Scientist: The target is an HTH LytTR-type domain-containing protein from Coriobacteriales, possibly just one domain of it, and the binder is an antibody Fv.

Target sequence: MMMSTSHLTVQRGSALVRLPLASIIYLESQHHYLVIHTPSGAFRLREKISAYAARLAGEGFTRIHRYYVVNDAWVSRRSAAAVELTTGDQLPVGRRYRL

Starting design: VH: EVQLQESGPSLVKPSQTLSLTCSVTGDSITRGVWNWIRKFPGNKLEYMGYITPIDLAEYNPSLESRISITRDTSKNQYYLQLNSVTTEDTATYFCARPYRTHTIGYWGQGTTLTVSS VL: QAVVTQESALTTSPGETVTLTCRSSTGEGMELLDANWVQEKPDHLFTGLIGGTSNRLPGVPARFSGSLIGDKAALTITGAQTEDEAIYFCALGFDLIMVFGGGTKLTVL

Modelled complex:
Amino acid sequence: MMMSTSHLTVQRGSALVRLPLASIIYLESQHHYLVIHTPSGAFRLREKISAYAARLAGEGFTRIHRYYVVNDAWVSRRSAAAVELTTGDQLPVGRRYRL
Amino acid sequence: EVQLQESGPSLVKPSQTLSLTCSVTGDSITRGVWNWIRKFPGNKLEYMGYITPIDLAEYNPSLESRISITRDTSKNQYYLQLNSVTTEDTATYFCARPYRTHTIGYWGQGTTLTVSS
Amino acid sequence: QAVVTQESALTTSPGETVTLTCRSSTGEGMELLDANWVQEKPDHLFTGLIGGTSNRLPGVPARFSGSLIGDKAALTITGAQTEDEAIYFCALGFDLIMVFGGGTKLTVL
């Protein structure tokens, strides 16, 4: 394999934004938006979380909820019901996503 | 409560390397994101970059060729190194930590650096 | 690159409601950006107020609120107090960095 997917390229308005995968903390589904959480703020895209969950699964991202995909590198603690991030955020684990 | 304190020289000559330390108490730097921000004369703020819990740093593109942010978890400190400084780097430098993932909620007191011969 | 614009100065009186605004140079897509507000008081005393456009940080008085108004992010102080006299900076998240506005000096007379 000569290529590595180290970035996620997204369209924000008319601009393309390249986000290093390591700087994506988690993804969140909010109504009409996919929210990409990064250390410097959130990006909102008109996209579906399911498409990104599938794309990122091989890149160290785990779908934990209908509404959440986390980057495993940012997880500090995981229980059956919740994931705690190194940022101090706590996200629920959906019933269908428990291990 | 988390507290951040900057330390380092107050005067550096042009072309030298600036090195600053942020000492953190009340929280562990193994968790969260740790930022450097500077304020120029004239009240302009510039976000410089951050270091993550996995030792990955990201930088403002305007500084990327000159900046390094590192940490020492055994000392609960993180560091700013800025190479090849000029008088335009004269500023007050702040370390800062967001509250969770949303904002820069915790700031140090700042340390003023003058670049002059 | 993007410029973040704020009012340079505003004057209000104790008890009045005042709104500070923040916009990017493009003026569009504010619902797609994360707006943050920080307060600076004398001697470089910075305090985060609002993150994620509308989320008040712990310990921040309830009179501070964040919102979107048209193409701008807004910080509203409902019932301003004399200790609210300060410089307020907006920061918008672009890519992996924040871009700060020039700050609004709020005077409370």
């Amino acid at each position: 394999m000569m290529m590595s997917t180290s970035h996620l390229t997204v369209q924000r308005g008319s601009a393309l934004v390249r986000l290093p995968l390591a700087s994506i903390i988690y993804l969140e589904s909010q109504h009409h938006y996919l929210v990409i959480h990064t250390p410097s703020g959130a990006f909102r895209l008109r996209e579906k979380i399911s498409a990104y969950a599938a794309r990122l699964a091989g890149e160290g991202f785990t779908r934990i909820h209908r509404y959440y995909v986390v980057n495993d590198a940012w997880v500090s603690r995981r229980s059956a019901a919740a994931v705690e991030l190194t940022t101090g955020d706590q996200l629920p684990v959906g019933r269908r996503y428990r291990l | 409560e988390v507290q951040l304190q900057e330390s380092g020289p107050s005067l550096v000559k042009p072309s030298q390397t600036l090195s600053l330390t942020c000492s953190v108490t009340g929280d562990s730097i193994t968790r969260g994101v740790w930022n450097w921000i500077r304020k120029f004369p004239g009240n302009k703020l510039e976000y410089m970059g951050y270091i993550t819990p996995i030792d990955l740093a990201e930088y403002n593109p305007s500084l990327e060729s000159r900046i390094s942010i590192t940490r020492d978890t055994s000392k609960n400190q993180y560091y700013l190194q800025l190479n090849s400084v000029t008088t335009e780097d004269t500023a007050t430098y702040f370390c800062a930590r967001p509250y969770r993932t949303h904002t820069i909620g915790y700031w140090g007191q700042g340390t003023t650096l003058t670049v002059s011969s | 690159q993007a410029v973040v614009t704020q009012e340079s100065a505003l004057t209000t009186s104790p008890g009045e409601t005042v709104t500070l605004t923040c916009r990017s140079s493009t003026g569009e897509g504010m619902e797609l950006l994360d707006a943050n507000w920080v307060q600076e008081k004398p001697d470089h005393l910075f305090t985060g107020l609002i993150g994620g456009t509308s989320n008040r940080l712990p310990g921040v008085p309830a009179r501070f609120s964040g919102s979107l108004i048209g193409d701008k992010a807004a910080l509203t102080i409902t019932g301003a107090q004399t200790e609210d006299e300060a410089i307020y900076f907006c920061a918008l998240g672009f890519d992996l960095i924040m871009v700060f506005g020039g700050g609004t000096k709020l005077t409370v007379l």

How does this design sit on the target?

Colleague: It straddles the target's Pro39-Ser40-Gly41 loop. From the heavy chain, Val33 and Tyr50 rest on Pro39, CDR-H2 lies against the helical residues Ala22 and Trp74, and CDR-H3 reaches Thr87 and Asp89. From the light chain, CDR-L3 hydrogen-bonds to Ser40, while Asp34 and Asp95 form salt bridges with the target's Arg44 and Arg12, respectively. Numbering runs sequentially along each chain, not by an antibody scheme. All the structures and outcomes here are model predictions, untested by experiment.

Scientist: Taking this as the parent, what does light Glu31Tyr do?

Colleague: The mutant scores level with the parent, which stays. In CDR-L1, the glutamate only grazes the target's Tyr33 and Arg44, whereas the tyrosine settles against Tyr33. An aromatic contact at such a lightly engaged position seems to add little.

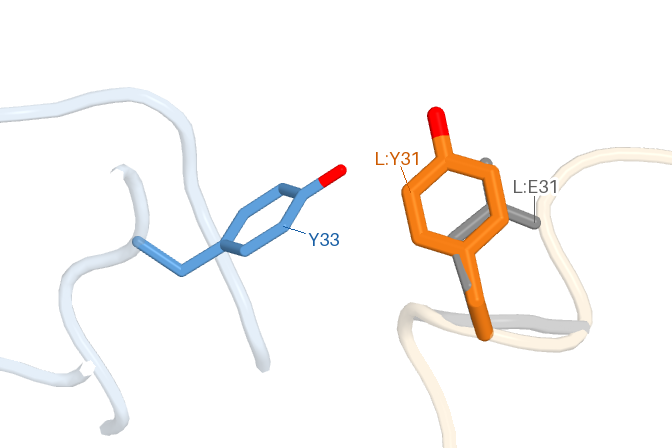
Light Glu31Tyr beside target Tyr33, with the old side chain in gray, the new one in orange and target residues in blue. In every panel, a dashed line is a polar contact in that particular model; only those that persist from model to model count as bonds in the text.

Scientist: And heavy Val33Tyr, in CDR-H1?

Colleague: Computed binding hardly moves, so valine remains. The tyrosine keeps valine's contacts with the target's Pro39 and Trp74, reaches Thr87 and hydrogen-bonds to the Pro39 backbone. However, light Leu96 and Ile97 lose their backbone hydrogen bonds to target Ser40, and light Leu32 leaves target Tyr33. The gains on one chain may be cancelled on the other.

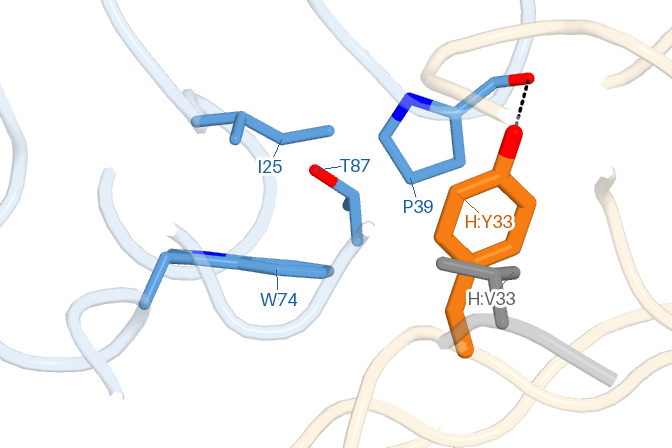
Heavy Val33Tyr with target Ile25, Pro39, Trp74 and Thr87.

Scientist: What about heavy Tyr50Leu together with light Asp34Asn?

Colleague: The pair ranks alongside the parent and is not kept. In CDR-H2, leucine still covers target Pro39 but cannot make tyrosine's hydrogen bond to Ser23. In CDR-L1, the neutral asparagine gives up the Arg44 salt bridge and the contacts with Gly41 and Ala42, bonding to the Ser40 backbone instead. Light Leu32 and Leu96 lose some packing, while heavy Thr101 and His102 gain hydrogen bonds to the target. These may compensate, though the two replacements cannot be judged separately.

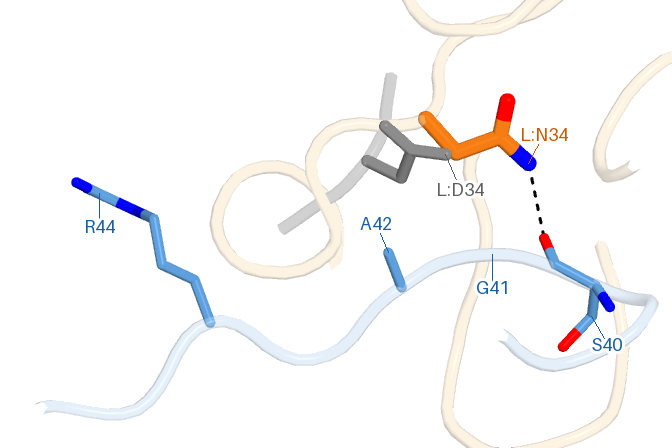
Light Asp34Asn with target Ser40, Gly41, Ala42 and Arg44.

Scientist: How does heavy Thr101Met fare, in CDR-H3?

Colleague: It is predicted to leave binding much as it is, and the parent stands. Threonine touches the target's Ile25 and Thr87, and its backbone hydrogen-bonds to Asp89. The longer, greasier methionine lies against all of those and Tyr26 too, but that bond disappears. It looks like an even trade.

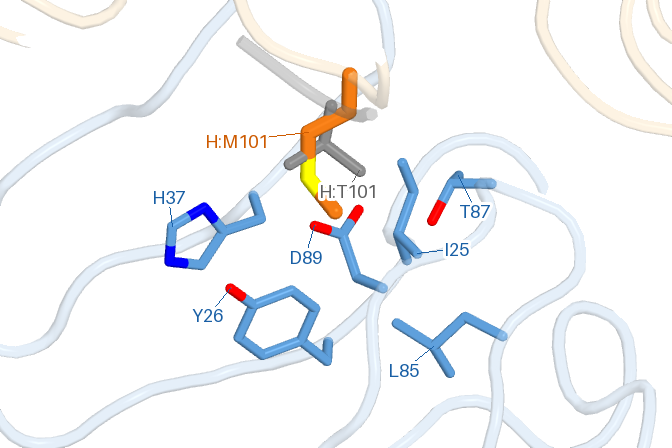
Heavy Thr101Met with target Ile25, Tyr26, His37, Leu85, Thr87 and Asp89.

Scientist: What happens with light Leu33Asn plus light Gly93Asp?

Colleague: That mutant is predicted to bind worse and is dropped. Both original residues only skim the target. In CDR-L1, Asn33 now hydrogen-bonds to target Arg12, and in CDR-L3, Asp93 bonds to Ser40 and presses against Gly41. Light Glu28 and Glu31 gain hydrogen bonds as well, but light Asp34 loses its hold on target Ala42, and light Ile97 its bond to Ser40. New polar contacts may not repay the cost of shedding water and displacing existing ones. Either replacement could be responsible.

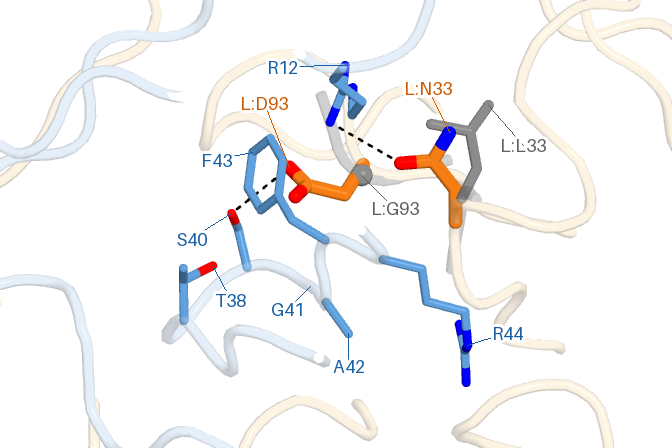
Light Gly93Asp and Leu33Asn with target Arg12, Thr38, Ser40, Gly41, Ala42, Phe43 and Arg44.

Scientist: Back at heavy 101, what does Thr101Gly give?

Colleague: No real change in computed binding, so threonine stays. Glycine gives up threonine's contacts and merely brushes the target's Pro39 and Asp89. Heavy Arg100 and light Met98 also lose contacts, while CDR-H2 gains some with Pro39, Ser40 and Trp74. Since methionine and glycine are both tolerated, this side chain probably contributes little.

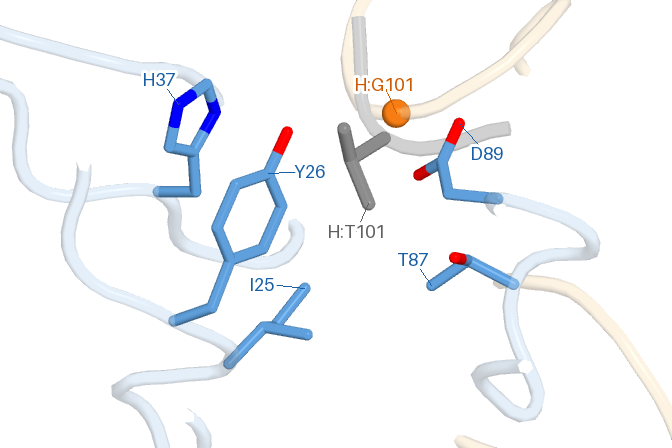
Heavy Thr101Gly with target Ile25, Tyr26, His37, Thr87 and Asp89.

Scientist: And its neighbour, with heavy Arg100His?

Colleague: It scores about the same as the parent, which keeps its arginine. Both side chains lie against target Asp89. Histidine adds a hydrogen bond to it, but heavy Thr101 loses its own, so the aspartate effectively swaps partners.

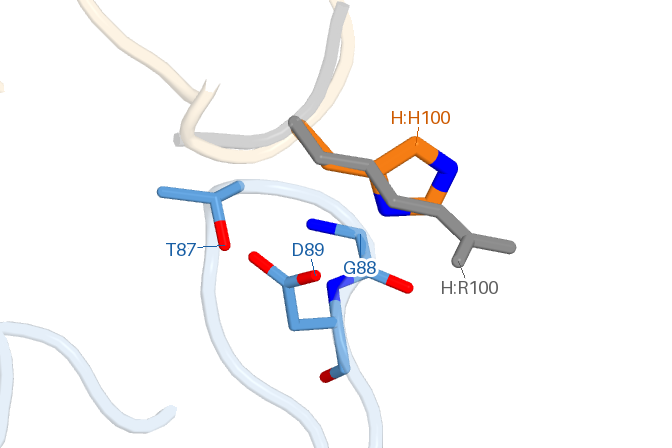
Heavy Arg100His with target Thr87, Gly88 and Asp89.

Scientist: What does light Leu33Ile do?

Colleague: It is predicted to boost binding, and this mutant becomes the parent. Leucine only skims the target's Arg12, Ala42 and Arg44, whereas isoleucine packs against Arg12. Branching closer to the backbone may place its hydrocarbon better against the arginine's long side chain. That explanation is tentative, since heavy Leu56 and Thr101 lose contact with target Ala22 and Ile25, respectively.

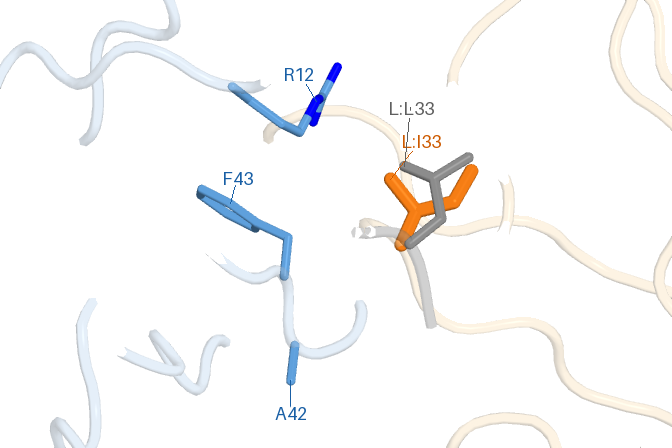
Light Leu33Ile with target Arg12, Ala42 and Phe43.

Scientist: How about heavy Arg31Lys, in CDR-H1?

Colleague: Its rank is essentially unchanged, and it is not carried forward. Arginine leans on target Thr86, while lysine keeps the positive charge but only grazes Thr86 and Glu84. Heavy Leu56 regains target Ala22. The arginine's contact appears to be a modest one.

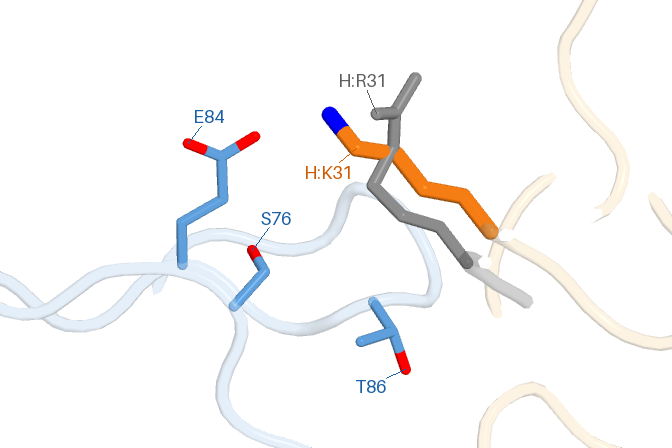
Heavy Arg31Lys with target Ser76, Glu84 and Thr86.

Scientist: And heavy Pro53His, in CDR-H2?

Colleague: Computed binding goes up sharply, making this the new parent. Proline sits against the target's Trp74 and Thr86. Histidine keeps both contacts and adds a hydrogen bond to the backbone of Ala73, which proline's side chain cannot do. A ring that both packs and bonds probably suits this helical patch. Nearby, heavy Leu56 settles onto target Ala22 and Ser23, although light Ile33 slips off Arg12.

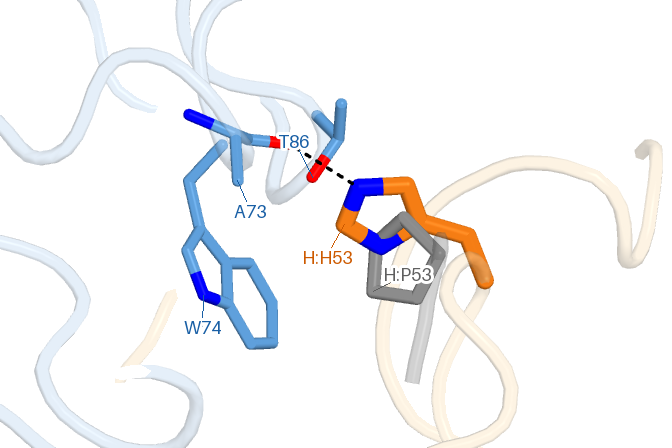
Heavy Pro53His with target Ala73, Trp74 and Thr86.

Scientist: What is the effect of heavy Arg100Glu?

Colleague: It is predicted to diminish binding, so arginine stays. Arginine rests on the target's Gly88 and Asp89, whereas glutamate puts a negative charge beside that aspartate. Repulsion is the likely cause, and a new contact between heavy His102 and target Gly41 does not make up for it. Histidine was tolerated here, so avoiding an acid may matter more than having a full positive charge.

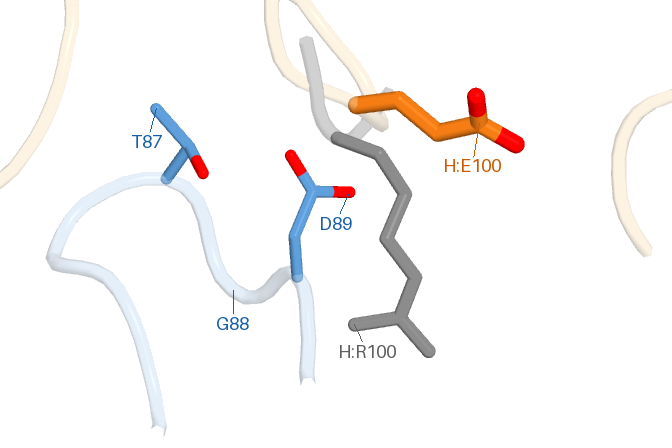
Heavy Arg100Glu with target Thr87, Gly88 and Asp89.

Scientist: What about light Met98Trp, in CDR-L3?

Colleague: This mutant is predicted to bind about as well as the parent and is set aside. Methionine touches target Ser40, and the broad indole covers Gly41 too. Light Leu32 and Ile33 also come to rest on target Arg12. The contacts do not explain why this brings no gain.

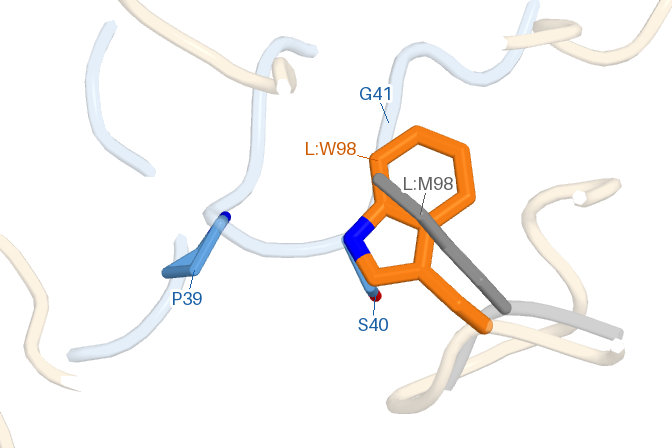
Light Met98Trp with target Pro39, Ser40 and Gly41.

Scientist: How does heavy Tyr50Gln compare?

Colleague: It scores far below the parent and is discarded. Tyrosine's ring lies on target Pro39, while glutamine scarcely reaches Pro39 or Ser40. Light Asp95 also loses its backbone bond to Ser40, and heavy His102 and light Leu96 gain some packing. Leucine preserved the Pro39 contact and was tolerated, albeit in a double mutant of an earlier parent. That suggests the proline needs a substantial nonpolar surface over it.

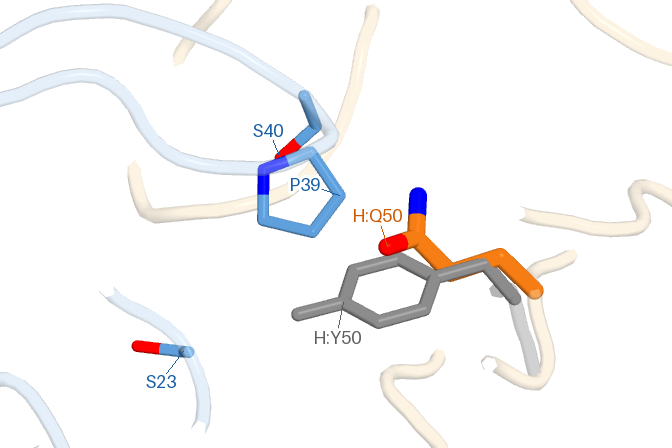
Heavy Tyr50Gln with target Ser23, Pro39 and Ser40.

Scientist: And heavy Ala57Thr combined with light Met98Trp?

Colleague: The pair ranks higher, and both replacements enter the parent. The tryptophan again extends methionine's contact from target Ser40 to Gly41. At heavy 57, in CDR-H2, neither alanine nor threonine touches the target consistently. Heavy His102, though, now hydrogen-bonds to target His37 and packs against it and Gly41. Tryptophan alone made no clear difference on the same parent, so threonine seems to contribute indirectly, either by itself or in concert with it. The contacts do not show how.

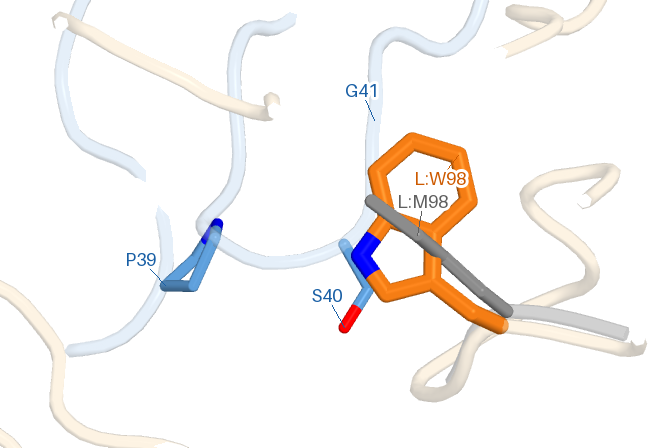
Light Met98Trp with target Pro39, Ser40 and Gly41.

Scientist: What comes of heavy Leu56Ile with light Gly93Ile?

Colleague: Computed binding goes down steeply, and the parent is retained. In CDR-H2, Ile56 keeps leucine's contact with target Ala22 but loses Ser23. Where glycine barely met the target, light Ile93 pushes against Ser40 and Gly41 and makes a backbone hydrogen bond to Arg12. Meanwhile, light Asp95 loses its Arg12 salt bridge, light Leu32 its backbone bond to Arg44, and light Trp98 its contact with Gly41. Both mutants with a side chain at light 93 fare worse, which suggests crowding, but each also carries another replacement.

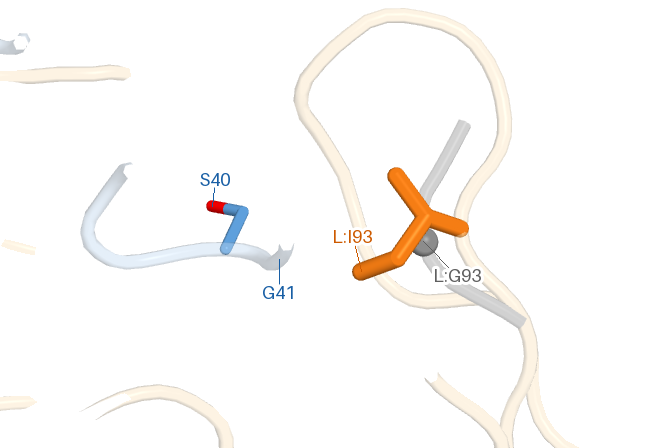
Light Gly93Ile with target Ser40 and Gly41.

Scientist: Which design comes out best overall?

Colleague: The one carrying heavy Pro53His and Ala57Thr with light Leu33Ile and Met98Trp. It is predicted to bind far better than the starting design, and its interface is modelled with confidence.

Final design: VH: EVQLQESGPSLVKPSQTLSLTCSVTGDSITRGVWNWIRKFPGNKLEYMGYITHIDLTEYNPSLESRISITRDTSKNQYYLQLNSVTTEDTATYFCARPYRTHTIGYWGQGTTLTVSS VL: QAVVTQESALTTSPGETVTLTCRSSTGEGMELIDANWVQEKPDHLFTGLIGGTSNRLPGVPARFSGSLIGDKAALTITGAQTEDEAIYFCALGFDLIWVFGGGTKLTVL

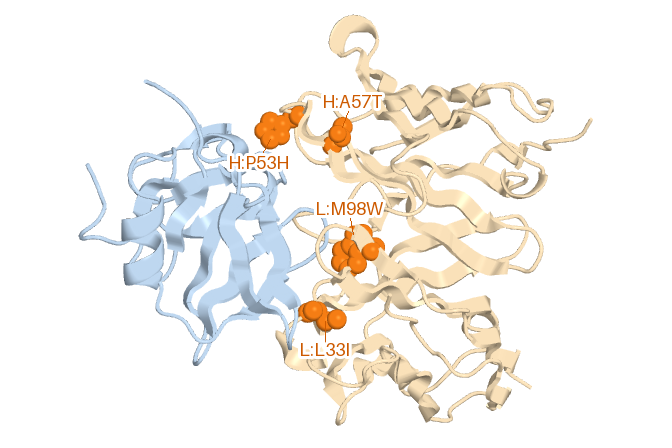
The whole final complex, with the target in pale blue, the binder in pale orange and side chains that differ from the start as orange spheres.

Scientist: So what does this target want from a binder?

Colleague: The predictions favor a close fit around its Pro39-Ser40-Gly41 loop, with support on either side. On the heavy chain, that means a large hydrophobic side chain such as tyrosine at 50 over target Pro39, and histidine at 53 to pack on Trp74 and bond to the Ala73 backbone. Arginine or histidine suits heavy 100 beside target Asp89, and heavy His102 engages target His37. On the light chain, they favor isoleucine at 33 near target Arg12, and tryptophan at 98 when paired with heavy Thr57. Light Asp34 and Asp95 supply the salt bridges to Arg44 and Arg12, though neither is varied alone.

The predictions argue against an acid at heavy 100, glutamine at heavy 50 and, less certainly, anything larger than glycine at light 93. Heavy 31, 33 and 101 and light 31 accept the replacements tried, with no predicted benefit. A new contact is best judged together with whatever it displaces elsewhere in the interface.